The binder covered a mostly helical face of a resolvase/invertase-type recombinase catalytic domain from Bacillota. Aromatic and charged side chains lined the helix, with a hydrophobic patch beside it.

Target sequence: MEKYGYIRVSTKDQNPERQSAAFEKYGIRSENVYLDKASGKNFERPAYQKMLKMVKKGDVITIKSIDRLGRNYGEILDQWRFITKDLSAGIEVLDIIILFI

Starting antibody Fv: VH: EVQLVESGGGLVQPGGSLRLSCAASGFTSGIYFTHWVRQAPGKGLEWVAYIFSGASSTSYADSVKGRFTISADTSKNTAYLQMNSLRAEDTAVYYCARWELPEPTPSSKNDLALEQYWGQGTLVTVSS VL: DIQMTQSPSSLSASVGDRVTITCRASQSIKKYLAWYQQKPGKAPKLLIYSANILESGVPSRFSGSRSGTDFTLTISSLQPEDFATYYCQQEYDNHFTFGQGTKVEIK

Co-folded model of the target and the binder:
Amino acid sequence: MEKYGYIRVSTKDQNPERQSAAFEKYGIRSENVYLDKASGKNFERPAYQKMLKMVKKGDVITIKSIDRLGRNYGEILDQWRFITKDLSAGIEVLDIIILFI
Amino acid sequence: EVQLVESGGGLVQPGGSLRLSCAASGFTSGIYFTHWVRQAPGKGLEWVAYIFSGASSTSYADSVKGRFTISADTSKNTAYLQMNSLRAEDTAVYYCARWELPEPTPSSKNDLALEQYWGQGTLVTVSS
Amino acid sequence: DIQMTQSPSSLSASVGDRVTITCRASQSIKKYLAWYQQKPGKAPKLLIYSANILESGVPSRFSGSRSGTDFTLTISSLQPEDFATYYCQQEYDNHFTFGQGTKVEIK
């Protein structure tokens, strides 16, 4: 079982280190953290796609918030289904986990 | 058995405040969206807001942005809608609804679809 | 904002009739459209999501289709229990806009 972290920052996101520190504290190795930068209308996610190619059955993907999976409700649901059903991997959302702990 | 129950509706004067609650029971997943949807008397449905479980991922309709705040206490399995600066046009039945993200199972063809649960609604009347 | 325009606003039909309700989005929403049924005094009930996928427990006489930004709900043979108001809802952006509704009355 491998744990992966996915970070997506905007041009105004000033806290990528906070997400990386949270992932390390959560037990995710730095080589398993994938980062994309979004700007304006550019929504390409090459690191996300690269991470998905590495993910195997039983692995876990950790993200800070649900909106890292897509720009809208439909894309988020499509990606949730793909990861959990097609890849048979887990998703953990830090914003949910931190609130419970 | 899954159940959503809204409460906190009532009569309030313009400019007043109310807090609606949506208490959930019988759910086993912690991964879901909670929505508020309202319906003015004799009118159609209007989406108001959502929150993803208890996270900071929220969205609001333009008609309520800045006046309404959606929140959740996941330890109590309850979502809230704080309504401030109420206006007559906010008069409506307010429904809470939950969009579940259930884990897939081999026995259900529809496990990947969002299961939707709705409460019975609670009436908010804003009038002098 | 994405606007959803339903037509007709109301219709009357007999049991056994084929009923068609349309919904047009003001911009592309891809497949992310849902159809709801609401009876007086009740919460809405999901019928169809992702334009054409039937929710569990919904009778097969209900169907949905999409052509570009035009979406159609069809009831192939209207039943007495289908008296209701029907709404479309886009689920493409984070604002989840409803159409204004179509009231279906049984003759």
């Amino acid at each position: 079982m491998e744990k992966y972290g996915y970070i997506r920052v905007s041009t105004k996101d000033q806290n990528p280190e906070r997400q990386s520190a949270a992932f390390e504290k959560y037990g995710i190795r730095s080589e398993n953290v994938y980062l994309d930068k979004a700007s304006g209308k550019n929504f390409e996610r090459p690191a996300y796609q690269k991470m998905l190619k590495m993910v195997k059955k039983g692995d876990v993907i950790t993200i800070k918030s649900i909106d890292r999976l897509g720009r809208n409700y439909g894309e988020i649901l499509d990606q949730w289904r793909f990861i959990t059903k097609d890849l048979s991997a887990g998703i953990e959302v830090l914003d949910i986990i931190i609130l419970f702990i | 058995e899954v159940q959503l129950v809204e409460s906190g509706g009532g009569l309030v004067q313009p400019g007043g405040s109310l807090r609606l609650s949506c208490a959930a029971s019988g759910f086993t997943s912690g991964i879901y969206f909670t929505h508020w949807v309202r319906q003015a008397p004799g009118k159609g449905l209007e989406w108001v807001a959502y929150i993803f479980s208890g996270a900071s991922s929220t969205s609001y309709a333009d008609s309520v942005k800045g006046r309404f705040t959606i929140s959740a206490d996941t330890s109590k399995n309850t979502a809230y809608l704080q309504m401030n600066s109420l206006r007559a046009e906010d008069t409506a039945v307010y429904y809470c609804a939950r969009w579940e993200l259930p884990e897939p199972t081999p026995s259900s063809k529809n496990d990947l679809a969002l299961e939707q649960y709705w409460g019975q609604g609670t009436l908010v009347t804003v009038s002098s | 904002d994405i606007q959803m325009t339903q037509s007709p606003s109301s219709l009357s039909a007999s049991v056994g009739d084929r009923v068609t309700i349309t919904c047009r989005a003001s911009q592309s929403i891809k497949k992310y459209l849902a159809w709801y049924q609401q009876k007086p005094g009740k919460a809405p009930k999901l019928l169809i999501y992702s334009a054409n996928i039937l929710e569990s427990g919904v009778p097969s006489r209900f169907s949905g289709s999409r052509s570009g930004t035009d979406f159609t709900l069809t009831i192939s043979s209207l039943q007495p229990e289908d008296f209701a108001t029907y709404y479309c809802q886009q689920e493409y952006d984070n604002h989840f806009t409803f159409g204004q509704g179509t009231k279906v009355e049984i003759k």

Binder residues carry H: or L: for the heavy or light chain, and target residues have no prefix. Numbering is sequential along each chain. Every structure and change in binding here was computed, not measured. Each variant was compared with the parent sequence, meaning the best design up to that point.

## Variant 1

H:Ala55→Gly trimmed a CDR-H2 residue that grazed Asp95, Ile96 and Leu99, while H:Thr105→Ser changed a CDR-H3 residue with no lasting contact. With these edits, what the prediction showed was steady binding. The glycine lost touch and the serine brushed Ala89, so probably little was at stake.

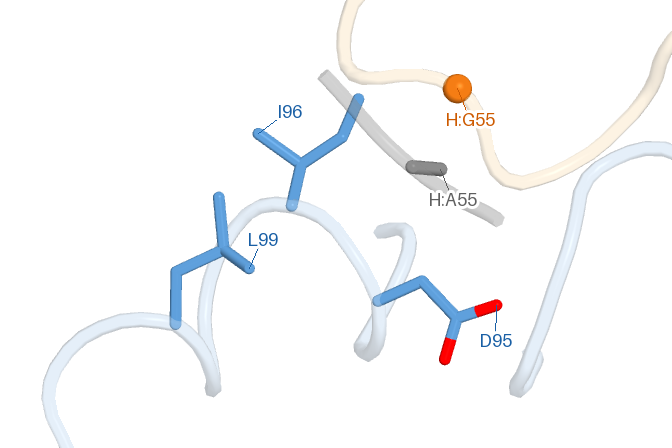
H:Ala55→Gly near Asp95, Ile96 and Leu99, with the old side chain gray, the new one orange and target residues blue. Throughout, dashed lines are the polar contacts of just the one model drawn; the description keeps to bonds found in a majority of the models.

## Variant 2

H:Leu112→Val shortened a side chain resting against Lys85, and L:Asn94→Ser changed one skimming Arg71, Asn72 and Tyr73. The binder was expected to hold the target much as before. Valine only just reached Lys85 and serine fell out of contact, suggesting that neither original contact was essential.

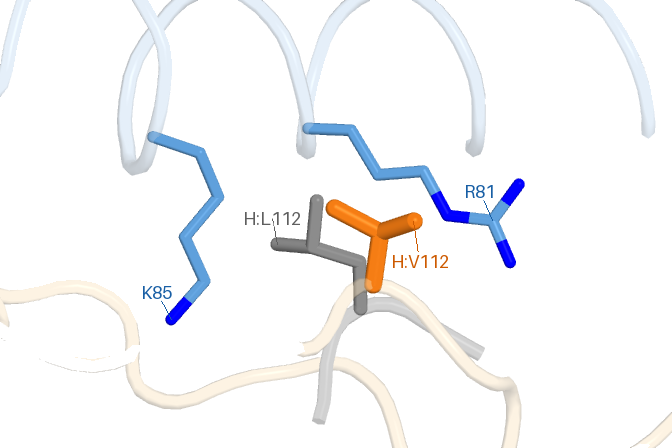
H:Leu112→Val beside Arg81 and Lys85.

## Variant 3

H:Ile31→Phe enlarged a CDR-H1 residue lying against Trp80, and H:Pro104→Arg replaced a proline that grazed Thr84. The predicted verdict: likely on par with the parent sequence. Phenylalanine reached Trp80, Glu92, Val93, Ile96 and Ile97, while arginine brushed the region around Thr84 and Ala89. The wider footprint brought no computed benefit, and the contacts did not explain why.

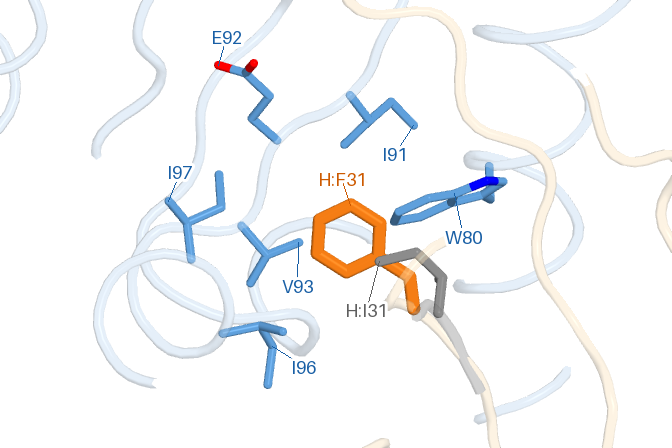
H:Ile31→Phe among Trp80, Glu92, Val93, Ile96 and Ile97.

## Variant 4

H:Ala55→Tyr put a ring where alanine skimmed Asp95, Ile96 and Leu99. L:Tyr92→Pro replaced a CDR-L3 residue leaning on Asn72. The computed binding outcome was a loss, and the complex could not be placed reliably. Tyrosine may have crowded the target, or proline may have distorted its own loop.

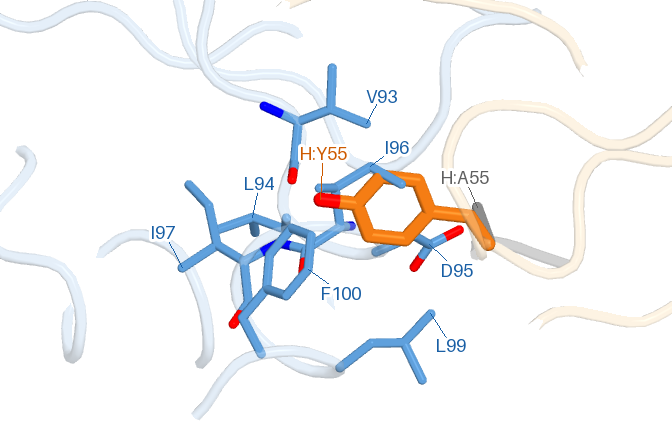
H:Ala55→Tyr laid onto the parent's pose, near Asp95, Ile96 and Leu99.

## Variant 5

H:Gly30→Asp added charge at a position without regular contact, and H:Phe52→Tyr added a hydroxyl to the ring nestled against Ile66, Val93 and Ile96. What the prediction showed was far looser binding, with no trustworthy binding geometry. Burying a hydroxyl among hydrocarbons could be costly, though so could losing glycine's backbone freedom.

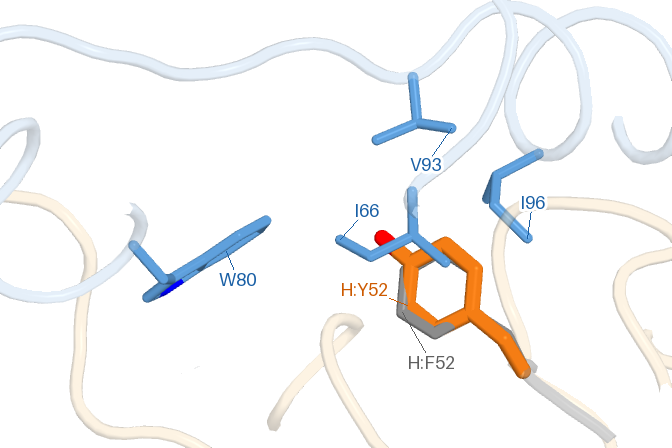
H:Phe52→Tyr laid onto the parent's pose, among Ile66, Trp80, Val93 and Ile96.

## Variant 6

H:Ser53→Thr branched a residue that brushed Ile96, and H:Leu101→His replaced a leucine set against Trp80. This binder was expected to bind far less avidly, and its placement was uncertain. Polar histidine plausibly made a poor partner for the tryptophan, but the threonine could also have contributed.

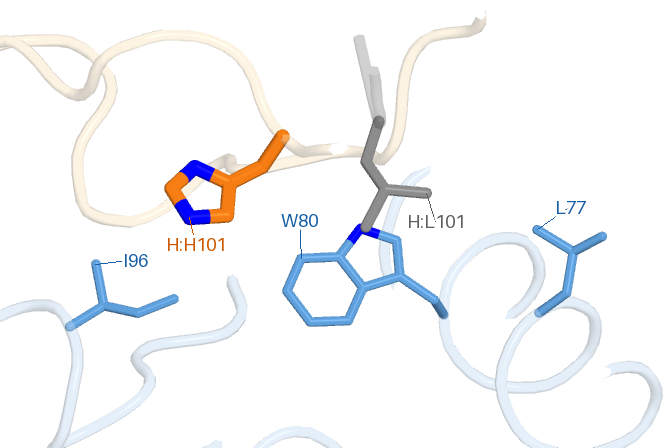
H:Leu101→His near Leu77, Trp80 and Ile96.

## Variant 7

H:Trp99→Leu shrank a CDR-H3 residue that lay against Tyr73, and H:Ala113→Asp charged one that had no persistent contact. The predicted verdict: likely a far better binder than the parent sequence.

Leucine met both Tyr73 and Leu77, and aspartate formed a salt bridge with Lys85. H:Phe33 also reached Ile66, and H:Pro104 settled against Thr84 and Ala89. Less bulk may have let the loop seat more closely while the charge pair anchored it, though their shares could not be separated. Both edits were carried forward.

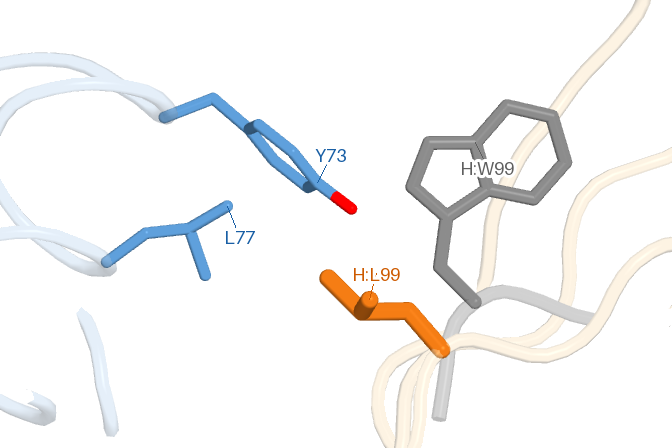
H:Trp99→Leu beside Tyr73 and Leu77.

## Variant 8

H:Ile31→Asn made a neighbor of Trp80 polar, and H:Pro106→Asp changed a CDR-H3 residue that stayed clear of the target. The computed binding outcome was a gain.

Asparagine still lay against Trp80, and aspartate just reached Lys57. H:Phe33 gained Leu77, H:Pro102 met Trp80, and H:Thr105 formed a backbone hydrogen bond with Thr84. Releasing the proline may have let the loop adjust, or position 31 may have been exposed enough to suit a polar group. Both edits were kept.

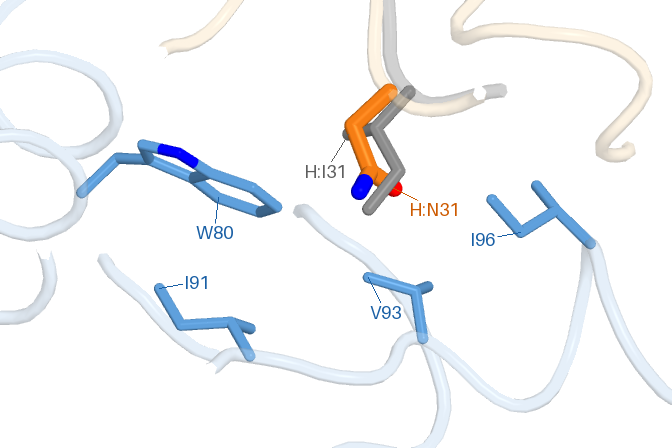
H:Ile31→Asn near Trp80, Ile91, Val93 and Ile96.

## Variant 9

H:Ala55→Gly removed a methyl group now resting on Asp95, and L:Phe96→Leu replaced a CDR-L3 ring that pressed against Tyr73. What the prediction showed was tighter binding.

Glycine only skimmed Asp95, and leucine kept the Tyr73 contact. H:Phe33 reached Ile76, while H:Glu103 and L:Asn94 hydrogen-bonded to the backbones of Ile91 and Tyr73, respectively. Some packing disappeared, including that of H:Leu99 with Tyr73. The glycine edit had accompanied a neutral result earlier, hinting that leucine helped by making room around Tyr73, but the background had changed since then. Both edits joined the parent sequence.

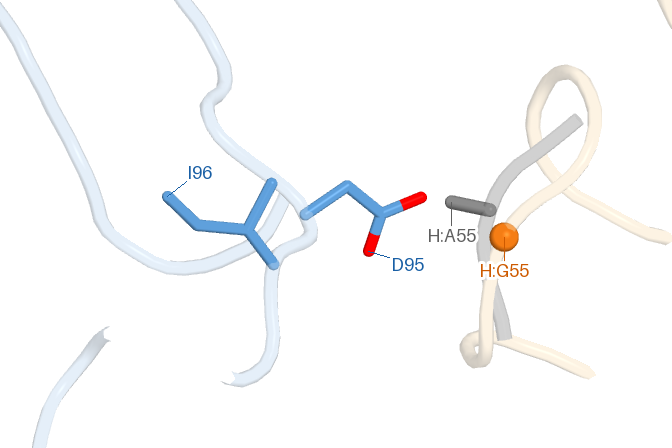
H:Ala55→Gly beside Asp95 and Ile96.

## Variant 10

H:Phe52→Val shrank the residue covering Ile66 and Val93, and H:Leu114→Phe enlarged the one against Leu77 and Arg81. The binder was expected to bind less avidly. The new phenylalanine added Trp80, but valine kept only Ile66. Leaving part of the hydrophobic patch uncovered was a plausible cost, as was extra bulk against the helix.

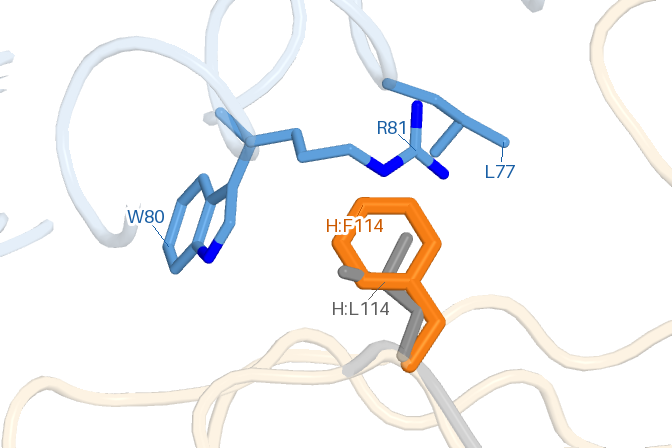
H:Leu114→Phe beside Leu77, Trp80 and Arg81.

## Variant 11

L:Tyr32→His changed a CDR-L1 residue that touched Gly74 and Glu75 and hydrogen-bonded to Asp78. L:Tyr49→Pro removed a framework ring lying against Arg81. The predicted verdict: likely level with the parent sequence. Histidine kept the Asp78 bond and added one to the Gly74 backbone, while proline lost Arg81. Either the changes offset each other or the Arg81 contact mattered little.

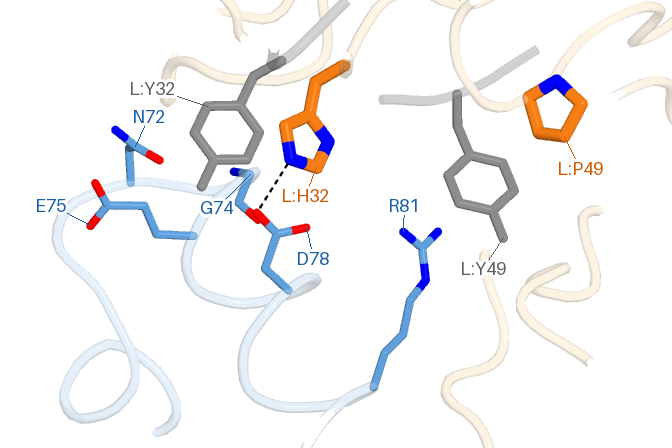
L:Tyr32→His and L:Tyr49→Pro near Gly74, Glu75, Asp78 and Arg81.

## Variant 12

H:Asn31→Leu returned a hydrophobic group to the spot beside Trp80, and H:Asp111→Glu lengthened a residue that grazed Lys85. The computed binding outcome was a loss. Leucine still met Trp80, but glutamate drifted out of contact, and H:Phe33 lost Ile76. The direction agreed with variant 8 in suggesting a polar preference at position 31, although neither variant isolated it.

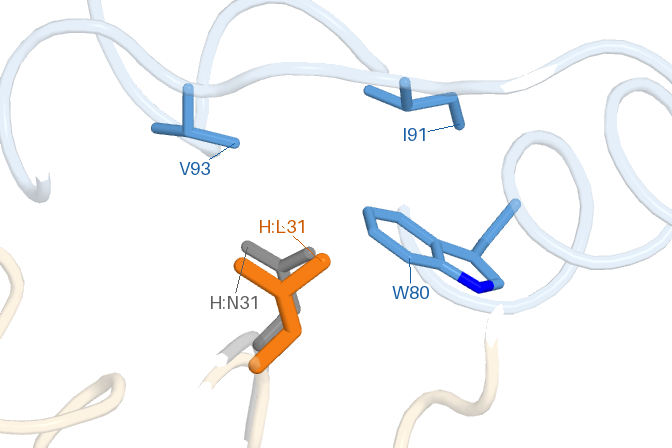
H:Asn31→Leu near Trp80, Ile91 and Val93.

## Variant 13

H:Ser56→Lys placed a positive charge where serine brushed Asp95, and H:Leu114→Met changed the residue against Leu77 and Arg81. What the prediction showed was essentially unchanged binding. Lysine made no salt bridge, perhaps because it remained largely in solvent. Methionine kept leucine's contacts and added Trp80, apparently serving as an equivalent hydrophobic filler.

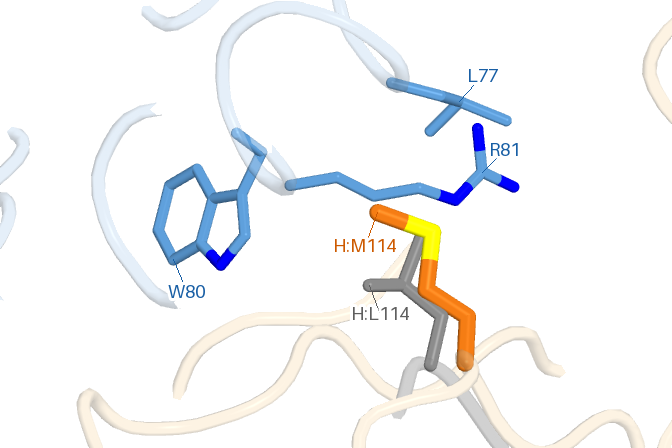
H:Leu114→Met beside Leu77, Trp80 and Arg81.

## Variant 14

H:Phe52→Ile replaced the ring over Ile66 and Val93, and L:Tyr49→Gln replaced the one against Arg81. The binder was expected to hold the target less avidly. Glutamine retained Arg81, whereas isoleucine touched Ile66 and Asp67 but lost Val93. L:Tyr32 also lost its bond to Asp78. Since position 49 had tolerated proline, the likelier cause was that a branched side chain could not span the patch as phenylalanine did.

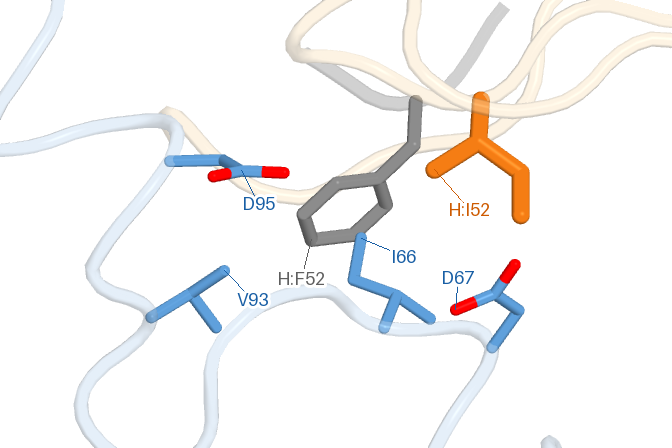
H:Phe52→Ile among Ile66, Asp67, Val93 and Asp95.

## Variant 15

H:Phe33→Asn replaced a CDR-H1 ring surrounded by Ile66, Tyr73, Ile76 and Leu77. L:Lys31→Met uncharged the salt-bridge partner of Asp78. The predicted verdict: likely a poorer binder than the parent sequence.

Asparagine touched and hydrogen-bonded to Tyr73 alone, and methionine made no lasting contact. H:Phe52 took up Tyr73, Ile76 and Leu77 but gave up Val93, as though filling the vacancy. A new hydrogen bond apparently could not repay the combined loss of hydrophobic burial and a charge pair.

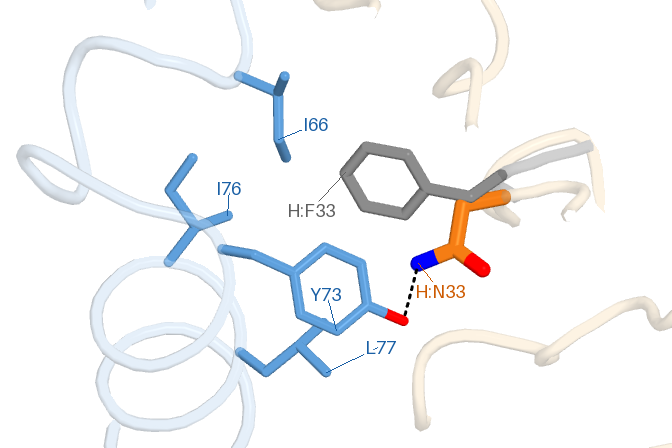
H:Phe33→Asn among Ile66, Tyr73, Ile76 and Leu77.

## Variant 16

H:Phe33→Lys put a charge where the ring met Ile66, Tyr73, Ile76 and Leu77, and H:Asp113→Gln neutralized the partner of Lys85. The computed binding outcome was a large loss, and no dependable complex emerged. Burying lysine in a hydrophobic pocket and removing a salt bridge could each have done harm.

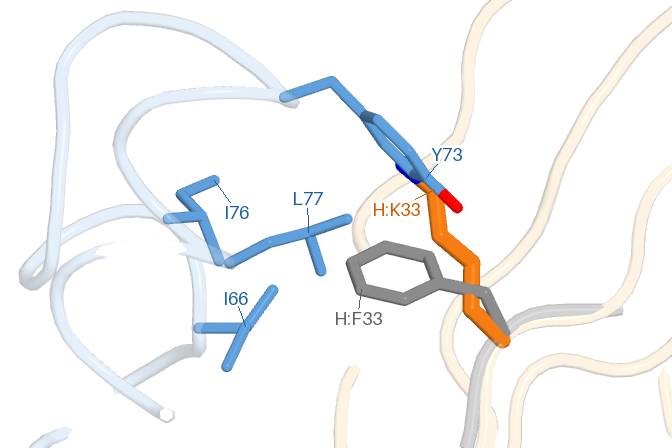
H:Phe33→Lys laid onto the parent's pose, among Ile66, Tyr73, Ile76 and Leu77.

## Variant 17

H:Pro102→Leu changed a residue whose backbone hydrogen-bonded to Trp80, and H:Leu114→Met again altered the contact with Leu77 and Arg81. What the prediction showed was steady binding. The hydrogen bond survived, presumably because it did not need the proline ring, and methionine once more added Trp80 without evident benefit.

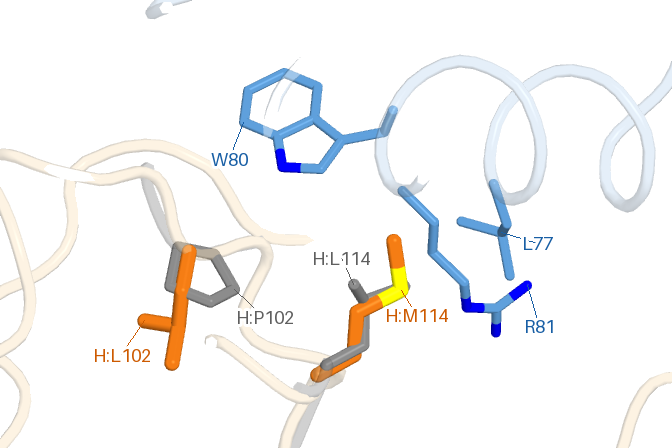
H:Leu114→Met and H:Pro102→Leu around Leu77, Trp80 and Arg81.

## Variant 18

H:Gly55→Ser added a small side chain where glycine skimmed Asp95. L:Tyr32→Phe removed the hydroxyl from a ring that touched Gly74 and Glu75 and bonded to Asp78. The binder was expected to bind about as before. Serine brushed Asp95 and Ile96, and phenylalanine kept Gly74 and Glu75 without the Asp78 bond. That bond therefore looked dispensable, as did the one from H:Glu103 to Ile91, which vanished here and in other neutral variants.

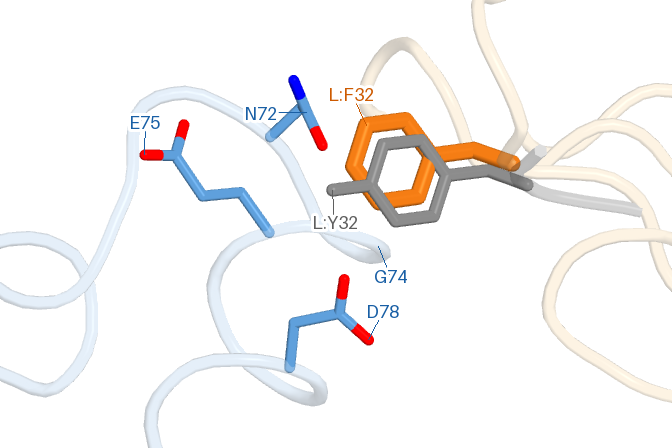
L:Tyr32→Phe near Asn72, Gly74, Glu75 and Asp78.

## What the predictions favor

The best design overall was variant 9, which had a confidently modelled interface and far better predicted binding than the start. It carried H:Ile31→Asn, H:Ala55→Gly, H:Trp99→Leu, H:Pro106→Asp, H:Ala113→Asp and L:Phe96→Leu.

Final sequence: VH: EVQLVESGGGLVQPGGSLRLSCAASGFTSGNYFTHWVRQAPGKGLEWVAYIFSGGSSTSYADSVKGRFTISADTSKNTAYLQMNSLRAEDTAVYYCARLELPEPTDSSKNDLDLEQYWGQGTLVTVSS VL: DIQMTQSPSSLSASVGDRVTITCRASQSIKKYLAWYQQKPGKAPKLLIYSANILESGVPSRFSGSRSGTDFTLTISSLQPEDFATYYCQQEYDNHLTFGQGTKVEIK

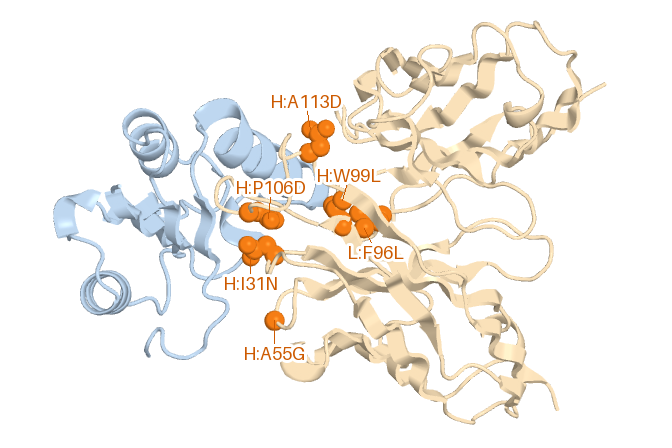
The whole final complex, with the target pale blue, the binder pale orange and side chains that differ from the start as orange spheres.

Every variant changed two residues, so the preferences for individual positions are inferences. The predictions favor a well-fitted hydrophobic center: H:Phe33 among Ile66, Tyr73, Ile76 and Leu77, H:Phe52 across Ile66 and Val93, and H:Leu101 against Trp80. Near Tyr73 and Leu77, they favor leucine over larger aromatics at H:99 and L:96, with leucine or methionine at H:114.

Around that center, they favor complementary charges, with H:Asp113 facing Lys85 and L:Lys31 facing Asp78. A small residue at H:55 and, more tentatively, asparagine at H:31 also suited this surface, while L:32 accepted each ring tried.

They argue against polar or charged groups at H:33, H:52 and H:101, branched replacements for H:Phe52, and possibly bulk at H:55 or proline at L:92. Simply reaching more target residues was not enough to improve predicted binding.